# Nanobody design against a DUF739 family protein from Dialister invisus

The site on this DUF739 family protein from Dialister invisus posed a problem of mixed chemistry. Its helices and loops placed positively charged side chains among polar and hydrophobic ones, so a binder had to cover nonpolar surface while accommodating charge close by. The binder was a 122-residue nanobody, numbered here sequentially along its chain. All structures and outcomes were computational predictions, and none was tested experimentally.

Target sequence: MVNLKKLNQSIIQSGVKKEYIAKELGITSQALYNKLKGKVEFKVSEVYNISKILRLTQEDITSIFFTQNVEFKSTKKVR

Starting nanobody: QVQLVESGGGSVQPGESLRLSCQASGRLSSFDDVAWYRQAPGKQRELVARIDRRGRTLYGDSAWGRFTISRDNTRNTVYLQMTSLNVEDTAVYYCNGGRRDKVFGFFWKRYWGRGTQVTVSS

Backbone model:
């Protein structure tokens, strides 16, 4: 599941224009828009390339692209 | 542990200039790029300017035409020359050093300074 809020924040912080991102991914601006709205999933190759474009850290990539919904902590808390 | 230390912030009036400095504890040349970011109250942190190993620059919309990033490897320092400052430039300015992963090349390690305050008021 993609954390689209964090992804959009990363785009804003990067200073990179969405038009440039779409061009580098080999997709239209509308296709990128649909992916950023969650209407269409990102391909693995697109995750790889957008991470390079935005200069994402490993922590960024994990939190944006490889986050599951936060599991409510195991029903019993650690001692 | 790599440290980046910003200096040169302060209070100025609209129209004035400031020069920020960012000094690295290690070799500045160990970074693939060095950048300035800023964060104004209530706003997201945004890119101001970035310079890579080859001297290529990228400027954010807020900095275009008024700010200049430069690198001095002999002084181990990156500068941000800010001119024609206005109240909207009031923010904490952060230095950031980036290194690309050498094996896969798609993720970065980022190293942040603690920031320096710039305040523009009349």
């Amino acid at each position: 599941m993609v954390n689209l809020k964090k992804l959009n924040q990363s785009i804003i912080q990067s200073g990179v224009k969405k038009e440039y991102i779409a061009k580098e991914l080999g997709i239209t601006s509308q296709a990128l828009y649909n992916k950023l709205k969650g209407k269409v999933e990102f391909k693995v190759s697109e995750v790889y390339n957008i991470s390079k474009i935005l200069r994402l850290t490993q922590e960024d990539i994990t939190s944006i692209f490889f986050t599951q919904n936060v599991e409510f902590k195991s029903t019993k808390k650690v001692r | 542990q790599v440290q980046l230390v910003e200096s040169g912030g302060g209070s100025v009036q609209p129209g004035e200039s400031l020069r920020l400095s960012c000094q690295a504890s290690g070799r500045l040349s160990s970074f693939d790029d060095v950048a300035w970011y800023r964060q104004a109250p209530g706003k997201q942190r945004e890119l101001v300017a970035r310079i890579d190993r080859r001297g290529r620059t990228l400027y954010g919309d807020s900095a275009w035409g008024r700010f200049t990033i430069s690198r001095d490897n002999t002084r181990n320092t990156v500068y941000l020359q800010m001119t024609s400052l206005n109240v909207e430039d009031t923010a904490v300015y952060y230095c950031n050093g980036g290194r690309r992963d050498k094996v896969f090349g798609f993720f970065w390690k980022r190293y942040w300074g603690r920031g320096t305050q710039v305040t523009v008021s009349s």

In the starting model, the nanobody's CDR3 loop lay across target Tyr48, Lys52, Arg55 through Gln58, and Ile61, while its framework met the stretch from target Gln9 to Lys17. Binder Asp33 and Asp61 formed salt bridges with target Arg55 and Lys17, respectively. Each round made replacements in the current lead, the best design up to that point, and was compared with it.

Round 1. Arg50Tyr in CDR2 was combined with Arg100Tyr and Phe107Lys in CDR3. Arg50 had rested against target Arg55 despite their shared charge, Arg100 had been near target Lys52, and Phe107 had contacted target Gln58. Predicted affinity decreased, and the starting design remained the current lead. The variant could not be placed reliably on the target. Lost packing at position 50 or 107 may have outweighed any relief of repulsion.

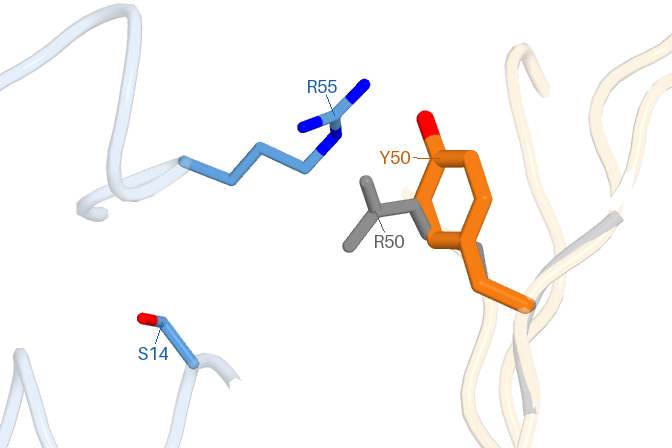
Arg50Tyr overlaid on the earlier pose near target Ser14 and Arg55, with the old side chain gray, the new one orange and target residues blue. Dashes in these pictures mark polar contacts in a single prediction; the text goes by what most predictions agree on, which may be fewer bonds.

Round 2. Arg100Gln and Phe107Ile changed the arginine near target Lys52 and the ring against target Gln58. The pair was expected to enhance affinity, and both were carried forward. Gln100 only grazed Lys52, while Ile107 kept the Gln58 contact. Removing a positive charge beside a lysine plausibly helped, although the two replacements were not separated.

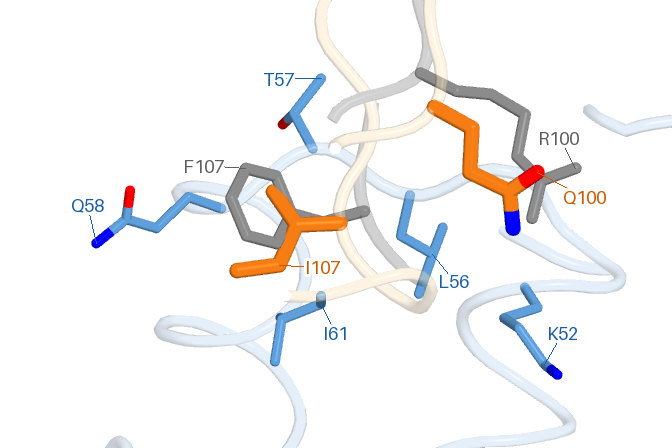
Phe107Ile and Arg100Gln with target Lys52, Leu56, Thr57, Gln58 and Ile61.

Round 3. Gly105Trp, Phe106Met and Trp108Tyr all fell in CDR3. Gly105 had brushed target Lys52, and Phe106 had covered target Tyr48, Ser51, Lys52 and Ile61. Trp108 had lain against target Arg55 and made a backbone-to-backbone hydrogen bond with Leu56. Predicted affinity fell sharply, and the set was dropped. No dependable binding mode emerged, perhaps because bulk was added at the glycine while two well-seated aromatic side chains were altered.

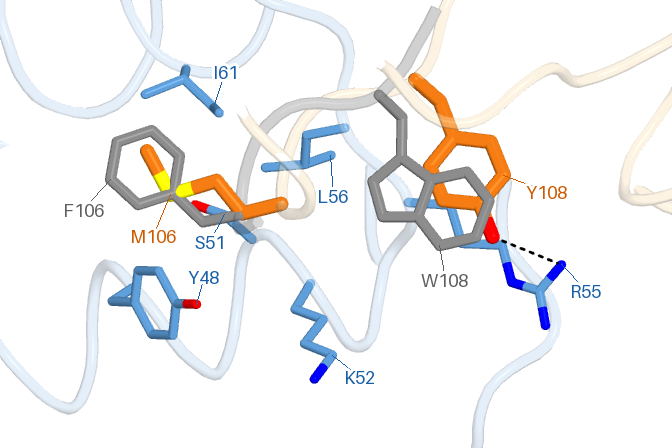
Phe106Met and Trp108Tyr with target Tyr48, Ser51, Lys52, Arg55, Leu56 and Ile61.

Round 4. Asp33Thr in CDR1 changed the salt-bridge partner of target Arg55, and Leu58Phe in CDR2 enlarged a residue that had lightly touched target Ser14, Gly15 and Val16. Together they were expected to reduce affinity greatly, and neither was kept. The complex became uncertain. Threonine could not supply the lost negative charge, though crowding by the new ring may also have contributed.

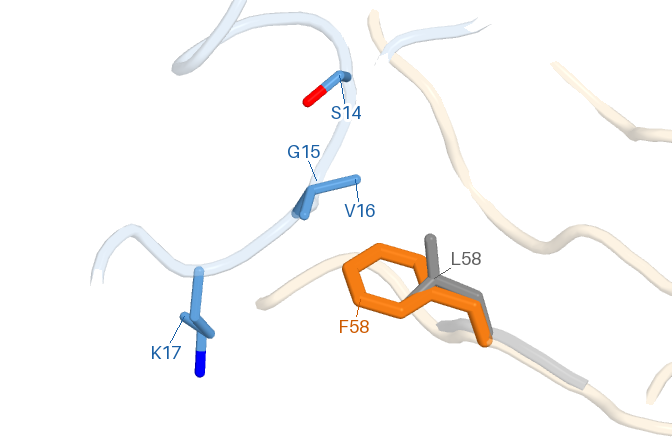
Leu58Phe overlaid on the earlier pose beside target Ser14, Gly15, Val16 and Lys17.

Round 5. Gln100Asp altered the residue grazing target Lys52, and Arg110Lys altered another CDR3 position. Arg110 had contacted target Thr57 and hydrogen-bonded to the backbone of target Arg55, close to that residue's positive charge. A large decrease in predicted affinity left the current lead in place. The model found no convincing pose. An acid near Lys52 looked reasonable chemically, but any benefit could have been masked if lysine failed to reproduce the contacts of Arg110.

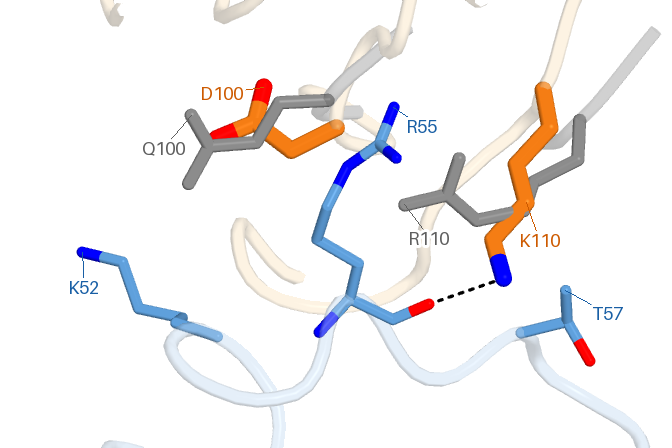
Arg110Lys and Gln100Asp with target Lys52, Arg55 and Thr57.

Round 6. Phe106Tyr, Trp108Asp and Arg110Ser changed the ring over target Tyr48 and Ile61, the indole against target Arg55, and the arginine beside target Thr57. Predicted affinity dropped steeply, so the variant was set aside. Its position on the target was unresolved. Aspartate offered Arg55 an opposite charge, but shortening both 108 and 110 probably removed too much contact surface.

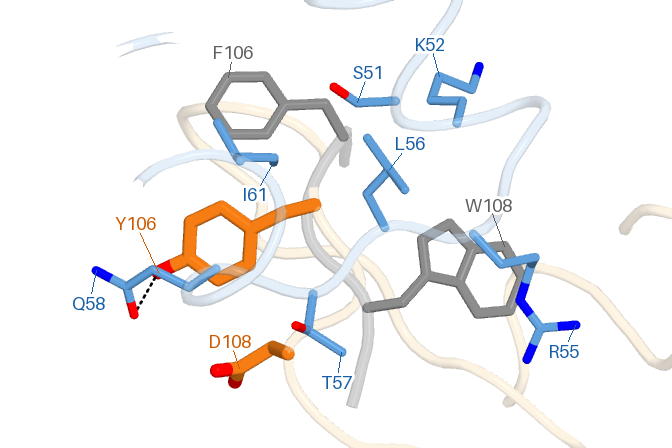
Phe106Tyr and Trp108Asp with target Ser51, Lys52, Arg55 through Gln58, and Ile61.

Round 7. Arg50Asn, Gly105Arg and Arg110Ile replaced both arginines near target Arg55 and the glycine next to target Lys52. This combination was expected to reduce affinity substantially and was discarded. No trustworthy complex was obtained. Arginine at 105 may have repelled Lys52, and isoleucine at 110 had no side-chain donor for a hydrogen bond.

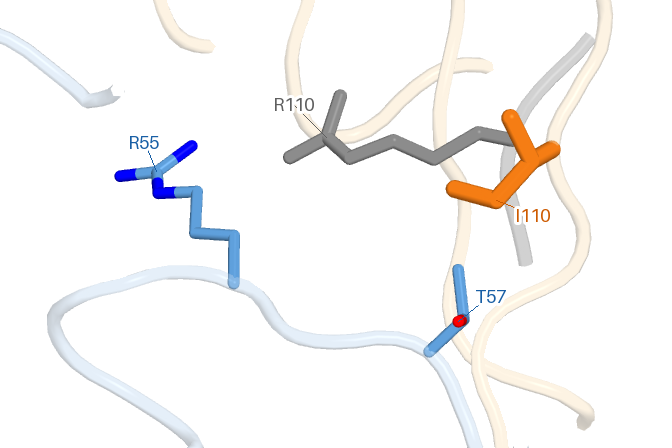
Arg110Ile overlaid on the earlier pose near target Arg55 and Thr57.

Round 8. Phe106Met changed the ring covering target Tyr48, Ser51, Lys52 and Ile61, while Arg110Phe changed the hydrogen-bond partner of the target Arg55 backbone. The current lead stayed, as predicted affinity decreased markedly. The variant had no well-defined placement. Both new residues were hydrophobic, but methionine lacked a flat face and phenylalanine a polar tip, and either could have mattered.

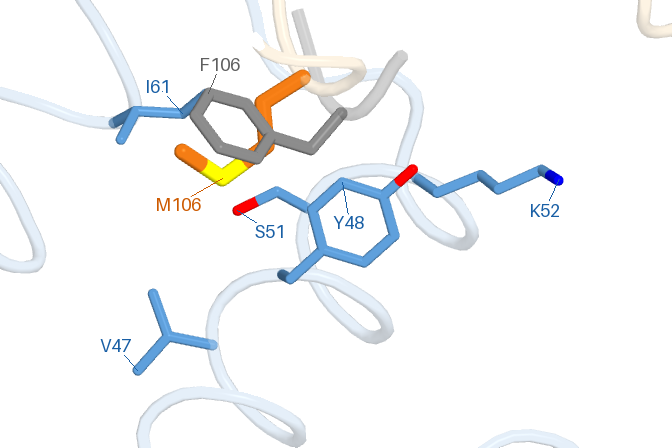
Phe106Met with target Val47, Tyr48, Ser51, Lys52 and Ile61.

Round 9. Gly105Asp alone added a side chain where the binder had only brushed target Lys52. Predicted affinity increased greatly, and this design became the current lead. Asp105 lay against Lys52, formed a salt bridge with it and hydrogen-bonded to target Tyr48. The short acid appeared to reach a charge that glycine had left unpaired.

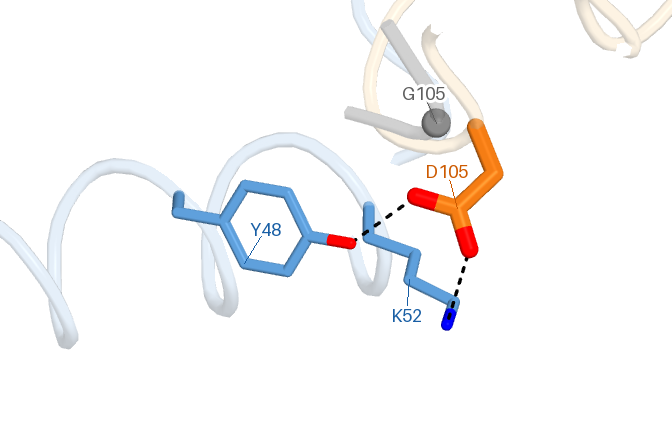
Gly105Asp with target Tyr48 and Lys52.

Round 10. Phe106Tyr added a hydroxyl to the ring that touched target Tyr48, Ser51, Lys52 and Ile61. Predicted affinity was essentially unchanged, and the current lead retained phenylalanine. Tyr106 kept the Tyr48 and Ile61 contacts but lost the other two, while framework Gln44 gained a hydrogen bond to target Gln13. Either ring seemed able to cover the hydrophobic patch.

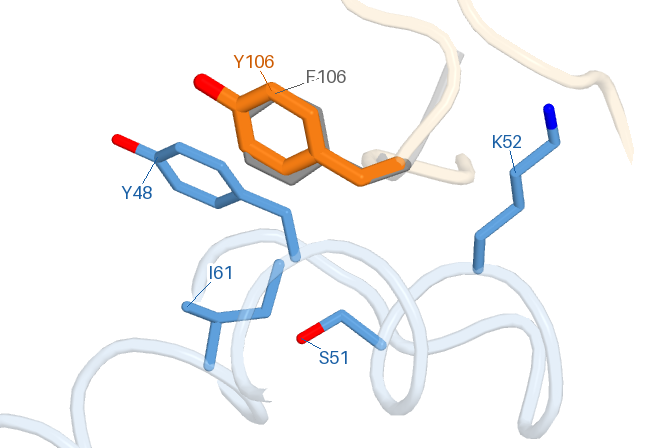
Phe106Tyr with target Tyr48, Ser51, Lys52 and Ile61.

Round 11. Arg110Tyr was the sole replacement, at the residue that bonded to the target Arg55 backbone and touched target Thr57. It was expected to reduce affinity considerably and was not adopted. Tyr110 nevertheless kept both interactions, and binder Asp33 gained packing against Arg55. The contacts did not explain the loss, though a rigid ring may have suited this spot less well than a flexible chain.

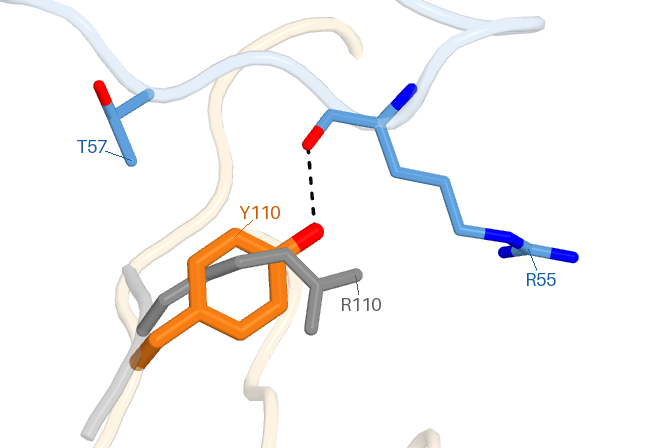
Arg110Tyr with target Arg55 and Thr57.

Round 12. Asp101Asn, Phe106Tyr and Arg110Gln were made together in CDR3. Asp101 had no persistent target contact, Phe106 covered the patch around target Tyr48 and Ile61, and Arg110 met target Arg55 and Thr57. Predicted affinity increased, and all three entered the current lead. Asn101 remained out of steady contact, Tyr106 touched Tyr48 and Ile61, and Gln110 preserved both interactions of the arginine. Framework Leu47 also gained contact with target Gly15. Since Tyr106 alone had been neutral, the gain probably involved Asn101, Gln110 or the combination. Glutamine could donate a hydrogen bond without bringing positive charge to a basic site.

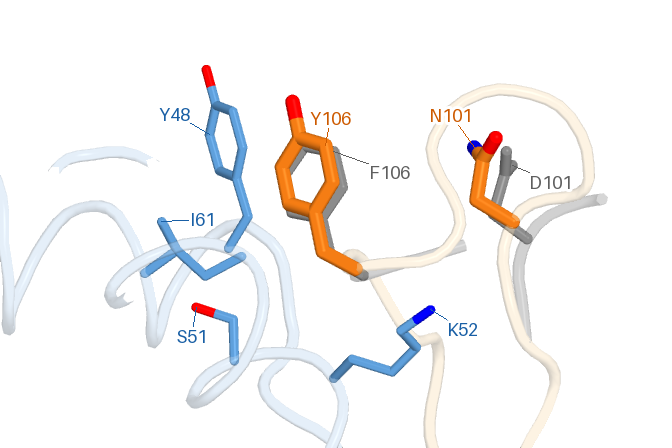
Phe106Tyr and Asp101Asn with target Tyr48, Ser51, Lys52 and Ile61.

Round 13. Tyr106Glu, Trp108Leu and Gln110Phe altered the contacts with target Tyr48 and Ile61, Arg55, and Thr57, respectively. Trp108 in the current lead also hydrogen-bonded to the backbone of target Lys52. The set was rejected after a steep fall in predicted affinity. No reliable arrangement of the two proteins remained. Glutamate probably suited the hydrophobic patch poorly, and neither leucine nor phenylalanine could form side-chain hydrogen bonds.

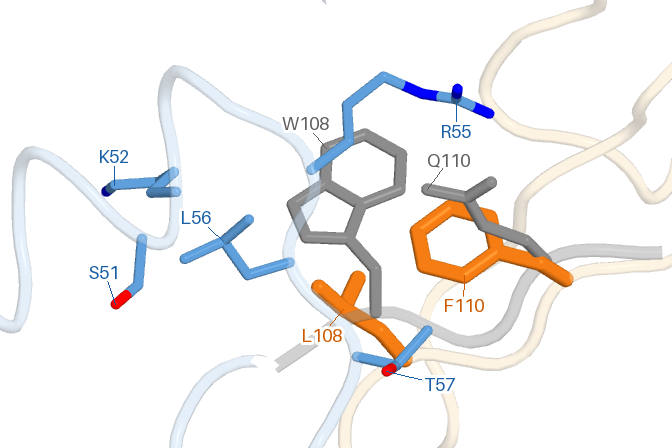
Trp108Leu and Gln110Phe overlaid on the earlier pose near target Ser51, Lys52, Arg55, Leu56 and Thr57.

Round 14. Arg50Gly removed the side chain resting on target Arg55, and Ile107Phe restored the original ring at target Gln58. The pair was expected to reduce affinity strongly, leaving the current lead unchanged. The binding mode was again uncertain. Phe107 had been compatible with the starting pose, which pointed tentatively to Gly50. Arginines can stack despite their like charges, so Arg50 may have provided useful packing.

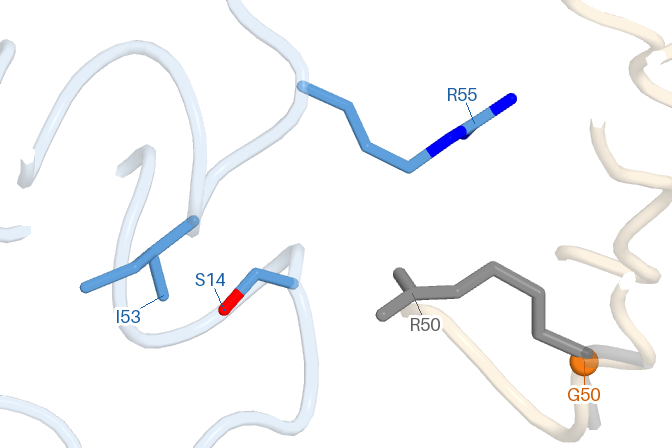
Arg50Gly overlaid on the earlier pose near target Ser14, Ile53 and Arg55.

Round 15. Asn96Tyr, Gly98Trp and Trp108Val changed three CDR3 residues around target Arg55. Asn96 had hydrogen-bonded to it, Gly98 had skimmed it, and Trp108 had lain against it. Predicted affinity decreased by a wide margin, and none was retained. The model could not settle on a pose. Two new rings may have crowded the arginine, while valine offered little of the indole's surface.

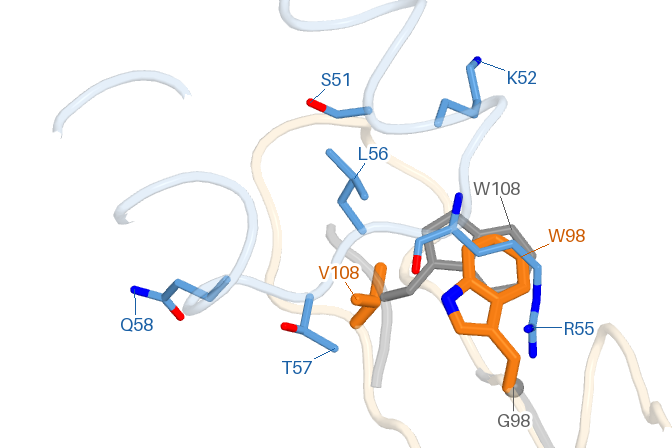
Trp108Val and Gly98Trp overlaid on the earlier pose near target Ser51, Lys52 and Arg55 through Gln58.

Round 16. Asp105Gly reverted the residue that formed the salt bridge with target Lys52. Predicted affinity decreased sharply, so Asp105 stayed. Gly105 made only glancing contact with Lys52. Binder Tyr106 and Trp108 gained contacts with target Ser51 and Leu56, while binder Tyr37 and Gln110 lost their packing against target Gln13 and Thr57. The result agreed with round 9 and suggested that the charge pair helped to seat the wider interface.

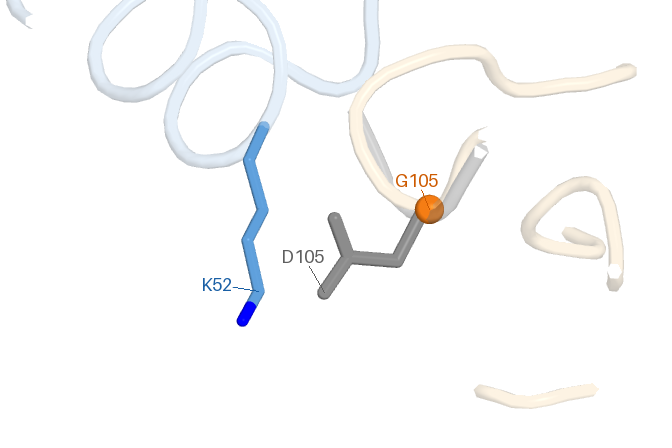
Asp105Gly with target Lys52.

The best design overall came from round 12 and carried Arg100Gln, Asp101Asn, Gly105Asp, Phe106Tyr, Ile107 in place of Phe107, and Arg110Gln. Its interface was confidently modelled, and its predicted affinity was far above that of the starting nanobody.

Final nanobody: QVQLVESGGGSVQPGESLRLSCQASGRLSSFDDVAWYRQAPGKQRELVARIDRRGRTLYGDSAWGRFTISRDNTRNTVYLQMTSLNVEDTAVYYCNGGRQNKVFDYIWKQYWGRGTQVTVSS

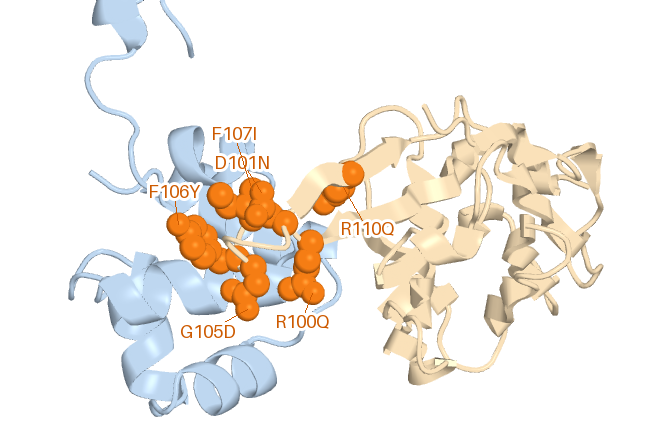
The whole final complex, with the target pale blue, the binder pale orange and side chains that differ from the start as orange spheres.

The predictions favored, most clearly, a short acid at binder position 105 to pair with target Lys52. They also favored phenylalanine or tyrosine at 106 over target Tyr48 and Ile61, and a flexible hydrogen-bond donor such as glutamine at 110 beside the target Arg55 backbone and Thr57. Neutral Gln100 and hydrophobic Ile107 were favored as a pair. Target Arg55 was best surrounded by binder Asp33, Tyr37, Arg50, Asn96 and Trp108, although none of these was tested singly. Framework Gln44, Leu47 and Asp61, never varied, held the other end of the site at target Gln9, Gln13 to Gly15, and Lys17.

The predictions argued against glycine at 105 and tyrosine at 110. With less certainty, because the replacements came in groups, they also disfavored bulky or positive residues at 105, nonaromatic residues at 106, hydrophobic residues at 110, and any loss of Asp33, Arg50 or Trp108.